Substitutions in a nanobody against a dinitrogenase cofactor biosynthesis protein

The target is a dinitrogenase iron-molybdenum cofactor biosynthesis domain-containing protein from the FCB group of bacteria.

Target sequence: MKIAIPLVSGKLSSHFGHCDQFGIYEIEENKIVSTKMENPPGHEPGALPKWLKENSVTLVLAGGMGSRAQNLFESFGIHVSIGVPSWTPEEIVKAYLEDKLPIGDNICDH

Starting nanobody, numbered sequentially along the chain: EVQLLESGGGEVQPGGSLRLSCAASGFTVSLATMSWYRQAPGKQREWVSTISMGGRTYYAESVKGRFTISRDNAKNTLYLQMSSLRAEDTAVYYCAAATRYTPWESFGKEELYDYWGQGTLVTVKP

Structure prediction before any mutation:
């Protein structure tokens, strides 16, 4: 599986639309097997989910994301989990793989 | 539409074995936190076991070493292999799914699971 994390200044962006890079992490057998830092495309509607799908991303870990954006990602077959703290992507992925990643109150209504 | 369908329950002698199955549709089991719960007559429903999105397995103290949770991603199915069954294991067993990430401290919090099966009865004879 591949996990994408939106970043600003080397940490998870609390607002999905305010990221300057994505950390892309490939996971096999509960271990990181590849890491990449990628510049996202422009802010055109649908460009970002399409680009992440082209990178074989199946999961996005984000701080906050509106329900319309979440539905758009799901329509591309990309699962979204929100409420993730603004840590470094390495800290986030390690905690995720250990089932210890805390989830904050920044949850959409559904 | 999400559905969870349990099967494999029945009557068994003490020390016997059963395998429960939970067929999932409408989501992918490897992208969810999948759990087994059980409810004995007159008791509160209690957490039994969890397999996390990453594939780590967790067990209630009362079932450690006797129960094994697993999943088959090709069949989109969750399993609970139960062995060395005891009378106190008599309960309705429920499959539950949380499609958002759930940390290990929250596996026992029923309110975090979005979807539940109807349950399958396991009876261990006295």
């Amino acid at each position: 599986m591949k996990i994408a994390i939106p970043l600003v200044s080397g940490k998870l962006s609390s607002h999905f639309g305010h990221c300057d890079q994505f950390g892309i992490y490939e996971i096999e057998e509960n271990k990181i097997v590849s890491t990449k830092m990628e510049n996202p495309p422009g802010h055109e509607p649908g460009a970002l989910p399409k680009w992440l799908k082209e990178n074989s991303v199946t999961l996005v870990l984000a701080g906050g994301m509106g329900s319309r954006a979440q539905n758009l990602f799901e329509s591309f077959g990309i699962h979204v989990s929100i409420g993730v703290p603004s840590w470094t992507p390495e800290e986030i992925v390690k905690a995720y793989l250990e089932d210890k990643l805390p989830i904050g109150d920044n949850i959409c209504d559904h | 539409e999400v559905q969870l369908l349990e099967s494999g329950g029945g009557e068994v002698q003490p020390g016997g074995s059963l395998r429960l199955s939970c067929a999932a549709s409408g989501f992918t089991v490897s992208l969810a936190t999948m759990s087994w719960y059980r409810q004995a007559p007159g008791k509160q429903r209690e957490w039994v076991s969890t397999i996390s999105m990453g594939g780590r397995t967790y067990y209630a103290e009362s079932v450690k070493g006797r129960f094994t949770i697993s999943r088959d991603n090709a069949k989109n199915t969750l399993y609970l292999q139960m062995s060395s069954l005891r009378a106190e294991d008599t309960a309705v067993y429920y499959c539950a799914a949380a499609t958002r990430y759930t940390p290990w401290e929250s596996f026992g919090k029923e309110e975090l699971y979005d979807y539940w099966g109807q349950g399958t009865l396991v009876t261990v004879k006295p």

Every structure and every effect on binding described here comes from computation, not from experiment.

1. Is the binder predicted to be weaker or stronger with L31I? Neither. L31, in CDR1, only grazes the target's M1 and H79, and isoleucine grazes H79 alone. Rearranging a hydrophobic side chain with so little contact seems to matter little, and the starting design remains the incumbent, the best so far.

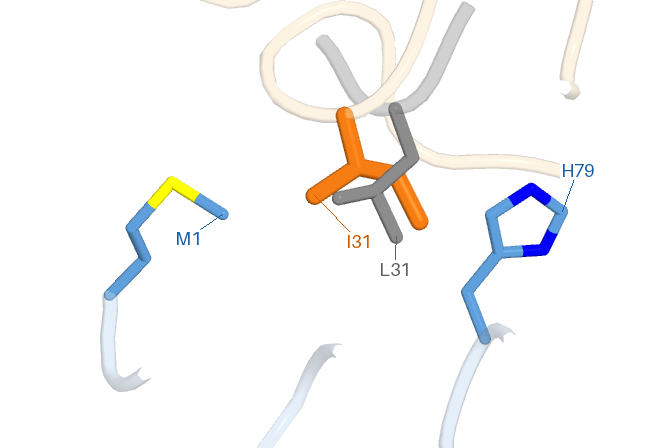
L31I near target M1 and H79, with the old side chain gray, the new one orange and target residues blue. Only one of the repeated predictions is pictured each time, with dashes for its possible hydrogen bonds; the text counts only contacts that most of the models share.

2. Is the L31W mutant expected to keep, gain or lose binding? It is likely to keep it, at about the same level. Tryptophan rests against the target's H79, which leucine only brushes, but gives up the faint contact with target M1. The larger ring brings no clear benefit, so the incumbent stays.

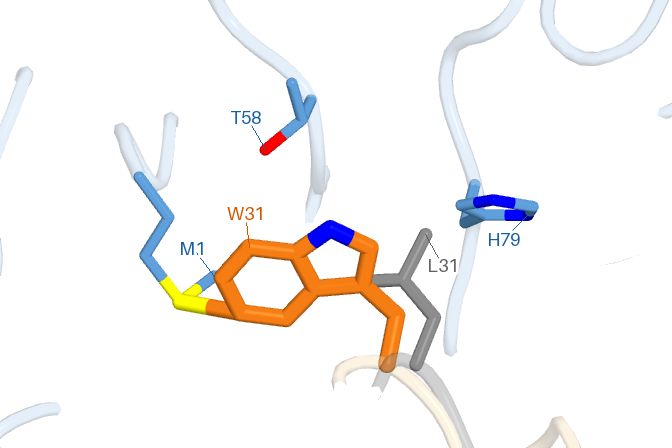
L31W with target M1, T58 and H79.

3. Suppose G54Q+Y58R is introduced in CDR2: is binding predicted to drop? Yes, it is. In the incumbent, G54 lies just within reach of target N30, while Y58 packs against target D99 and hydrogen-bonds to it. The mutant cannot be placed reliably on the target, so its contacts are unknown, and this pair alone cannot tell us which substitution is responsible.

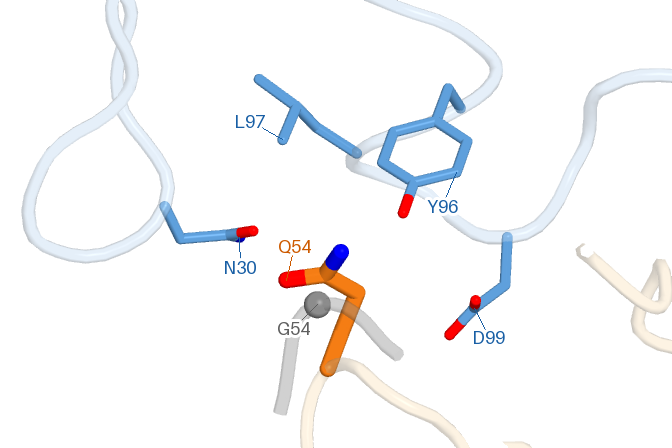
G54Q with target N30, Y96, L97 and D99.

4. Does G54T compromise binding? No, it is predicted to strengthen it. Threonine hydrogen-bonds to target D99 and packs against target Y96, and its backbone now bonds to target N30. A small side chain with both a hydroxyl and a methyl plausibly suits this partly polar, partly aromatic spot. Elsewhere, the binder's L31 settles against target H79, while its R56 and F107 lose packing with target E98 and D99, respectively. G54T is carried forward.

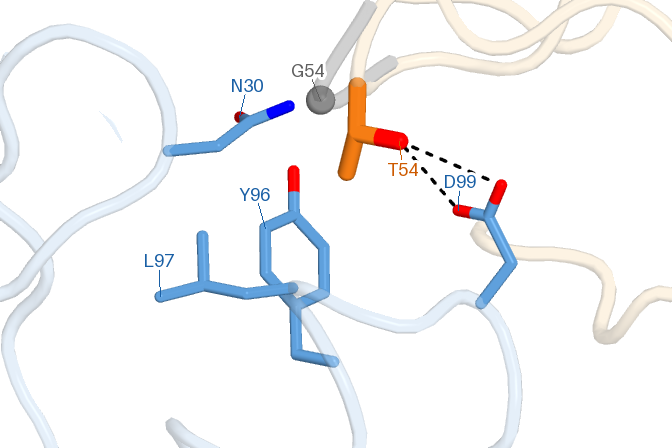
G54T with target N30, Y96, L97 and D99.

5. Weaker or stronger: the modelled binding with T102W? Far stronger. T102, in CDR3, has no lasting contact with the target, whereas tryptophan reaches the target's I103, probably shielding that hydrophobic loop residue from water. The binder's M53 also gains packing with target L59, and its P103 with target K100 and L101, though its W104 lets go of K100. This mutant becomes the incumbent.

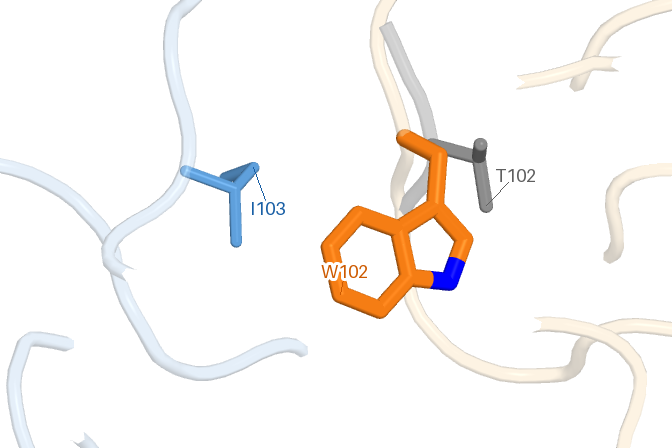
T102W with target I103.

6. Should we expect Y58R alone to keep, gain or lose binding? It is likely to lose a great deal. The binder's tyrosine offers target D99 a ring to lean on and a hydrogen bond, and with arginine no dependable binding arrangement emerges. A positive charge might seem a natural partner for aspartate, but it apparently cannot replace the tyrosine's fit.

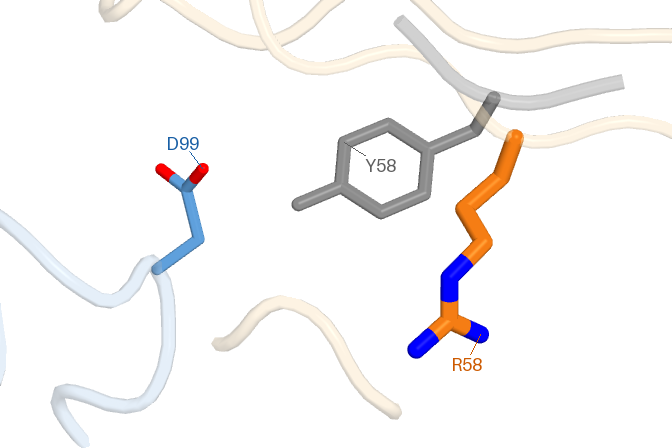
Y58R with target D99.

7. If Y101A is introduced, is binding predicted to drop? Yes, sharply. Y101, in CDR3, nestles among the target's Y96, D99, L101 and I103. It hydrogen-bonds to the backbone of target K100 and L101, while its own backbone bonds to target S81. Alanine removes both ring and hydroxyl, and the binder's placement becomes uncertain, suggesting that this tyrosine is an anchor.

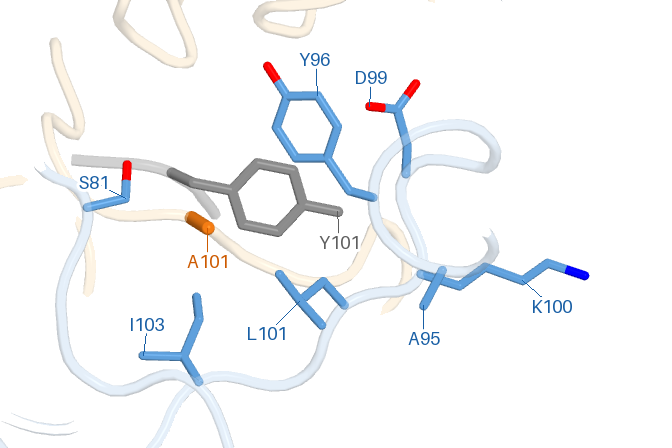
Y101A with target S81, A95, Y96, D99, K100, L101 and I103.

8. Does L31F+T99Q compromise binding? No, predicted binding improves. The binder's L31 packs only against target H79, whereas phenylalanine spreads across target M1, T58 and H79. Both substituted positions lose their backbone hydrogen bonds to H79, leaving Q99 in CDR3 just skimming it, and binder P103 slips off target L101. The broader packing may explain the gain, but neither substitution is tested alone. Both join the incumbent.

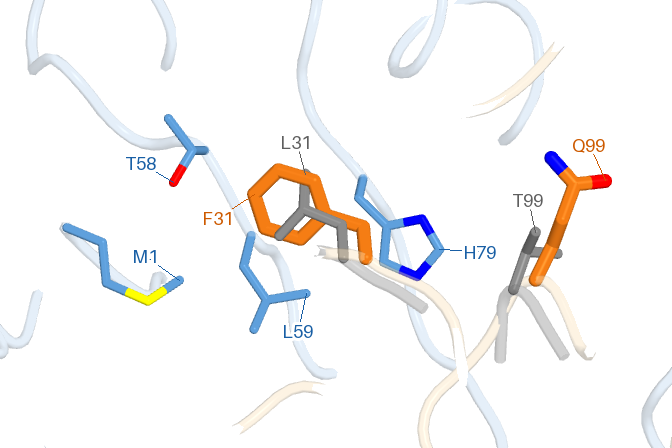
L31F+T99Q with target M1, T58, L59 and H79.

9. Is computed binding weaker or stronger with T54V+Q99L? Neither. Valine, shaped much like threonine, keeps the backbone bond to target N30 and the packing against target Y96 and L97, but loses the hydrogen bond to target D99. Leucine gives up glutamine's faint touch on target H79. Shape may matter more than the hydroxyl at binder position 54, although the substitutions could offset each other. The incumbent stands.

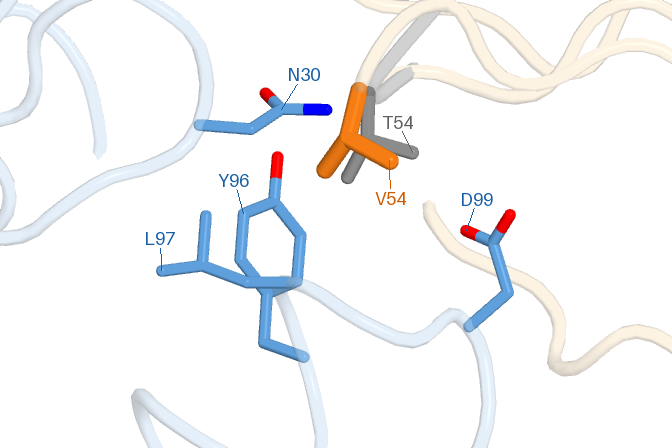
T54V with target N30, Y96, L97 and D99.

10. Is F31E+Y101W expected to keep, gain or lose binding? It is likely to lose heavily. Glutamate trades the binder's aromatic packing for a glancing contact with target H79. Tryptophan retains the tyrosine's packing partners but lacks its hydrogen bonds to target S81, K100 and L101. Other contacts go too, including a bond from binder R100 to the backbone of target I82. Either substitution, or both, could be responsible.

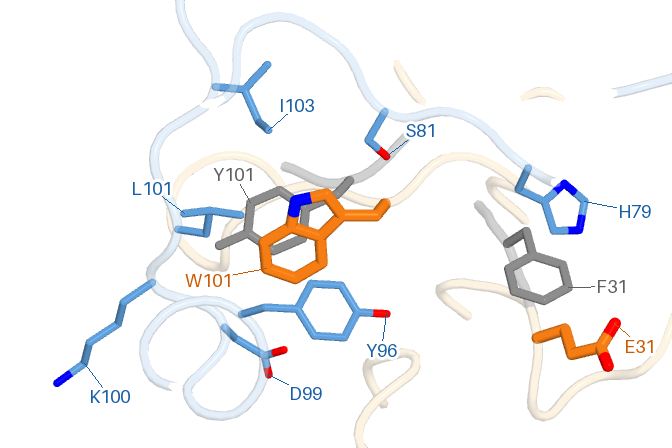
F31E+Y101W with target H79, S81, Y96, D99, K100, L101 and I103.

11. With M53I in place, is binding predicted to drop? Yes. The binder's M53, in CDR2, lies against L59 on a target strand. Isoleucine loses that contact and merely brushes target Y96, while binder F31 comes away from target T58. Both side chains are hydrophobic, so methionine's length and flexibility are probably what count.

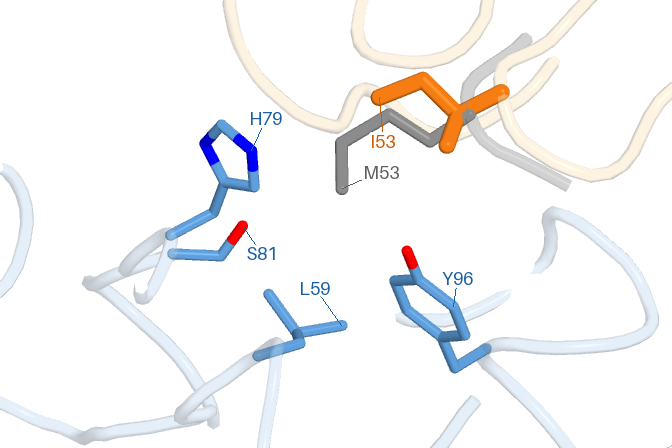
M53I with target L59, H79, S81 and Y96.

12. Does Y101H+P103T compromise binding? Yes, severely, according to the prediction. Histidine holds none of the tyrosine's contacts consistently, and threonine keeps proline's packing against target K100 but not target I103. The binder's M53, T54 and R100 lose contacts too, though its F107 regains target D99. Given Y101A, losing the tyrosine is a likely cause, but the proline's share cannot be separated.

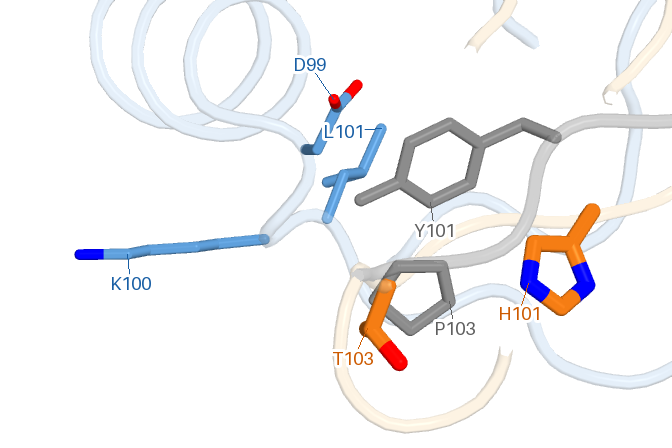
Y101H+P103T with target D99, K100 and L101, the old binder laid onto the new pose.

13. Weaker or stronger: the predicted binding with Y58F? Weaker. Phenylalanine keeps the ring against target D99 but has no hydroxyl to hydrogen-bond with it. The binder's R56 gains a salt bridge to the same aspartate, which apparently does not make up the difference. This points to a role for the tyrosine's hydroxyl itself.

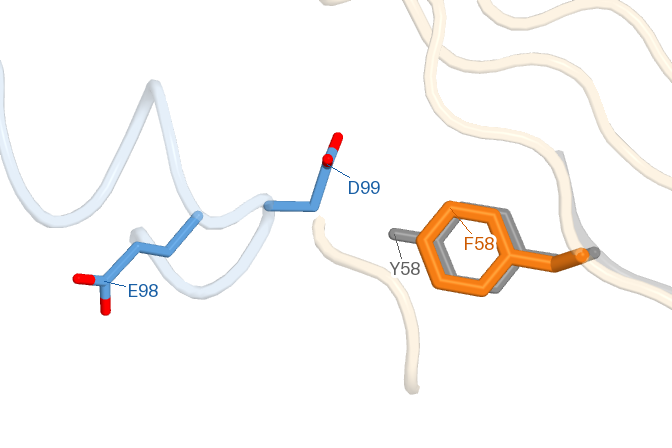
Y58F with target E98 and D99.

14. Would S52D be expected to keep, gain or lose binding? A large loss is likely. The binder's S52, in CDR2, hydrogen-bonds to target D99. Aspartate would put one negative charge beside another, so repulsion is a reasonable explanation, though there is no trustworthy model of the mutant complex to confirm it.

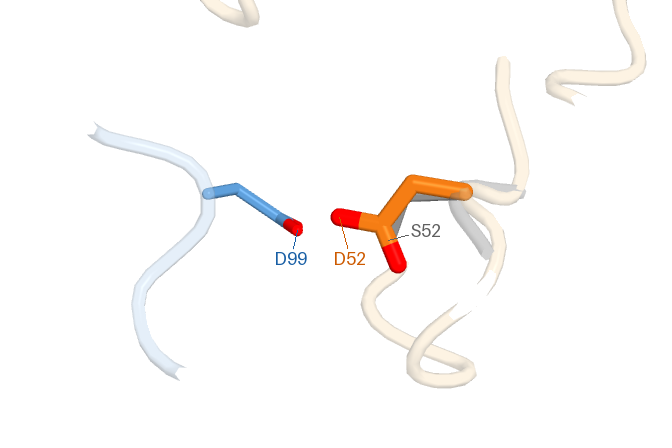
S52D with target D99, the mutant laid onto the earlier design's pose.

15. Suppose P103M+W104E is introduced in CDR3: is binding predicted to drop? Yes. Methionine keeps proline's contact with target K100 and exchanges target I103 for L101 and P102. Glutamate preserves the backbone-to-backbone bond with target D99 but loses tryptophan's packing there. Binder Y101 gains a bond to the backbone of target Y96, while binder M53 leaves target L59. An acid near D99 may be unfavorable, but the pair does not isolate that effect.

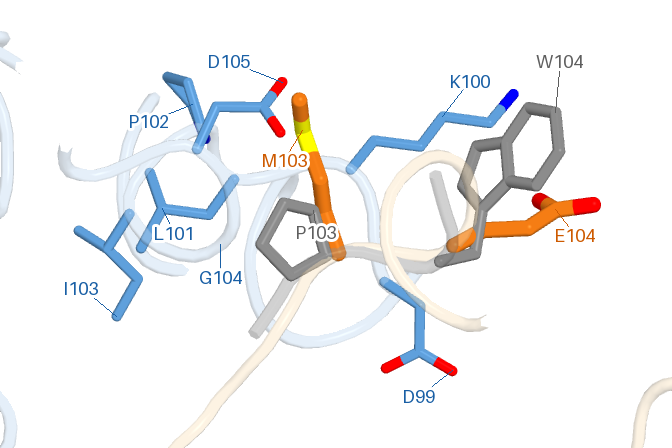
P103M+W104E with target D99, K100, L101, P102, I103, G104 and D105.

16. Does Y58N compromise binding? Yes, the predicted loss is large. Asparagine can form hydrogen bonds, but it makes no sustained contact with target D99 or anything else on the target, presumably because it is too short. The binder's T54 also loses its packing against target L97.

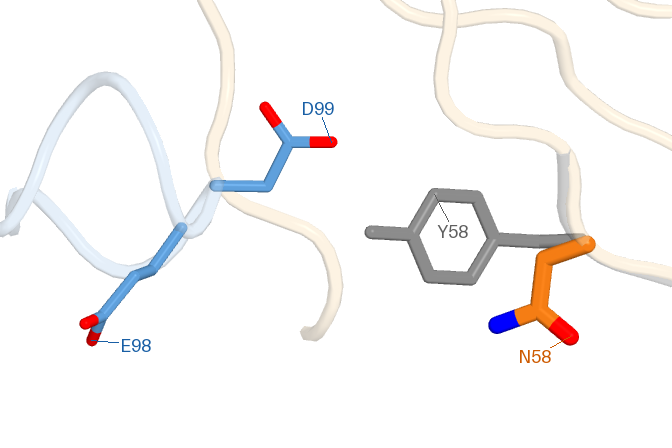
Y58N with target E98 and D99.

17. Is the binder modelled as weaker or stronger with Y101T? Weaker. Of the tyrosine's network, threonine retains only the packing against target Y96. The binder's R56 and R100 lose contacts, but its F31 picks up target L59 and its P103 picks up target L101 and P102. That extra packing may be why the loss is milder than with alanine.

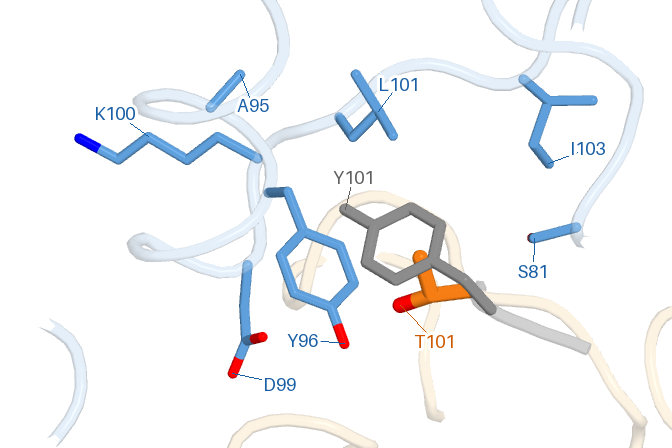
Y101T with target S81, A95, Y96, D99, K100, L101 and I103.

18. Is the Y58S mutant expected to keep, gain or lose binding? It is likely to lose a lot. Serine has a hydroxyl, yet both the hydrogen bond and the packing with target D99 disappear, and binder T54 again parts from target L97. The hydroxyl seems useful only when a ring holds it out far enough.

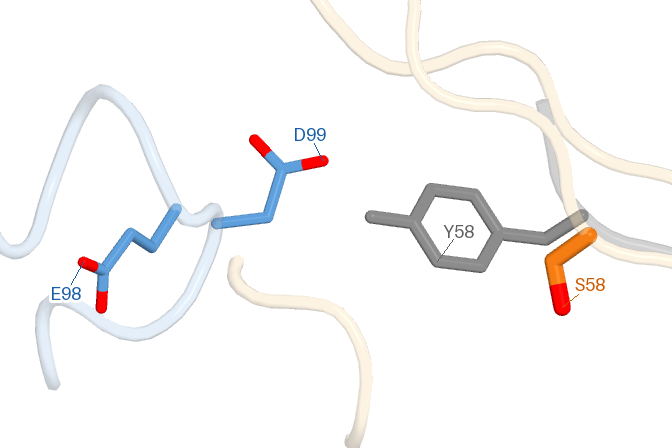
Y58S with target E98 and D99.

19. If W102R is introduced, is binding predicted to drop? Yes. Arginine only grazes target I103, where tryptophan packs against it. Binder F31 also loses target T58, and binder R100 loses its bond to target I82. A long, charged side chain appears to be a poor replacement for a broad ring on this hydrophobic surface, and the incumbent is unchanged.

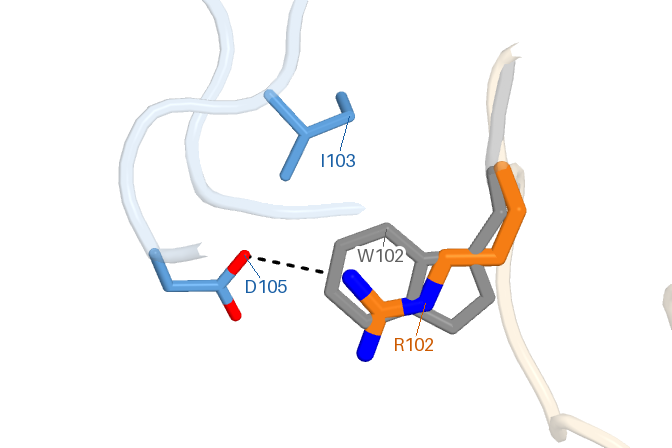
W102R with target I103 and D105.

The best design overall is mutant 8, which carries L31F+G54T+T99Q+T102W. It is predicted to bind far better than the start, and its interface is modelled with confidence.

Its sequence: EVQLLESGGGEVQPGGSLRLSCAASGFTVSFATMSWYRQAPGKQREWVSTISMTGRTYYAESVKGRFTISRDNAKNTLYLQMSSLRAEDTAVYYCAAAQRYWPWESFGKEELYDYWGQGTLVTVKP

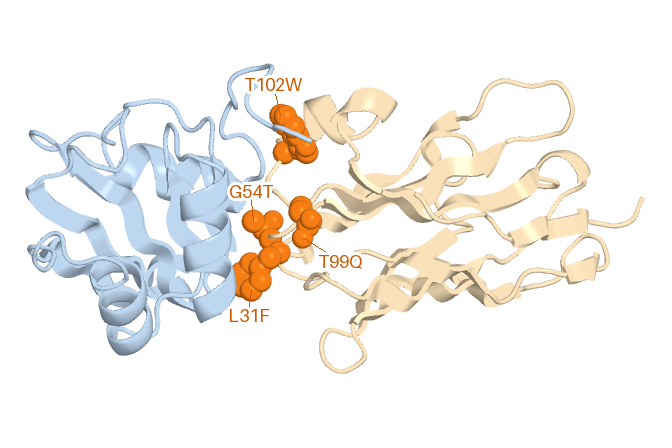
The whole final complex, with the target pale blue, the binder pale orange and the side chains that differ from the start as orange spheres.

The predictions favor a binder that surrounds the target's D99 with well-placed hydrogen bonds and packing. The binder's S52, T54, R56, Y58, Y101 and W104 all meet this loop residue. Tyrosine is preferred at binder positions 58 and 101, probably because it combines reach, a flat surface and a hydroxyl. At position 54, threonine improves on glycine, and the similarly shaped valine appears tolerated.

Around that center, the predictions favor hydrophobic contact: tryptophan at binder position 102 against target I103, and flexible methionine at 53 against target L59. Phenylalanine at 31 covers target M1, T58 and H79, though its benefit is seen only together with T99Q. In the binder, they argue against an acid at 52, a shorter branched side chain at 53, arginine at 102, and every tested replacement of Y58 or Y101. Acids at 31 and 104 are also suspect, on the evidence of paired substitutions alone.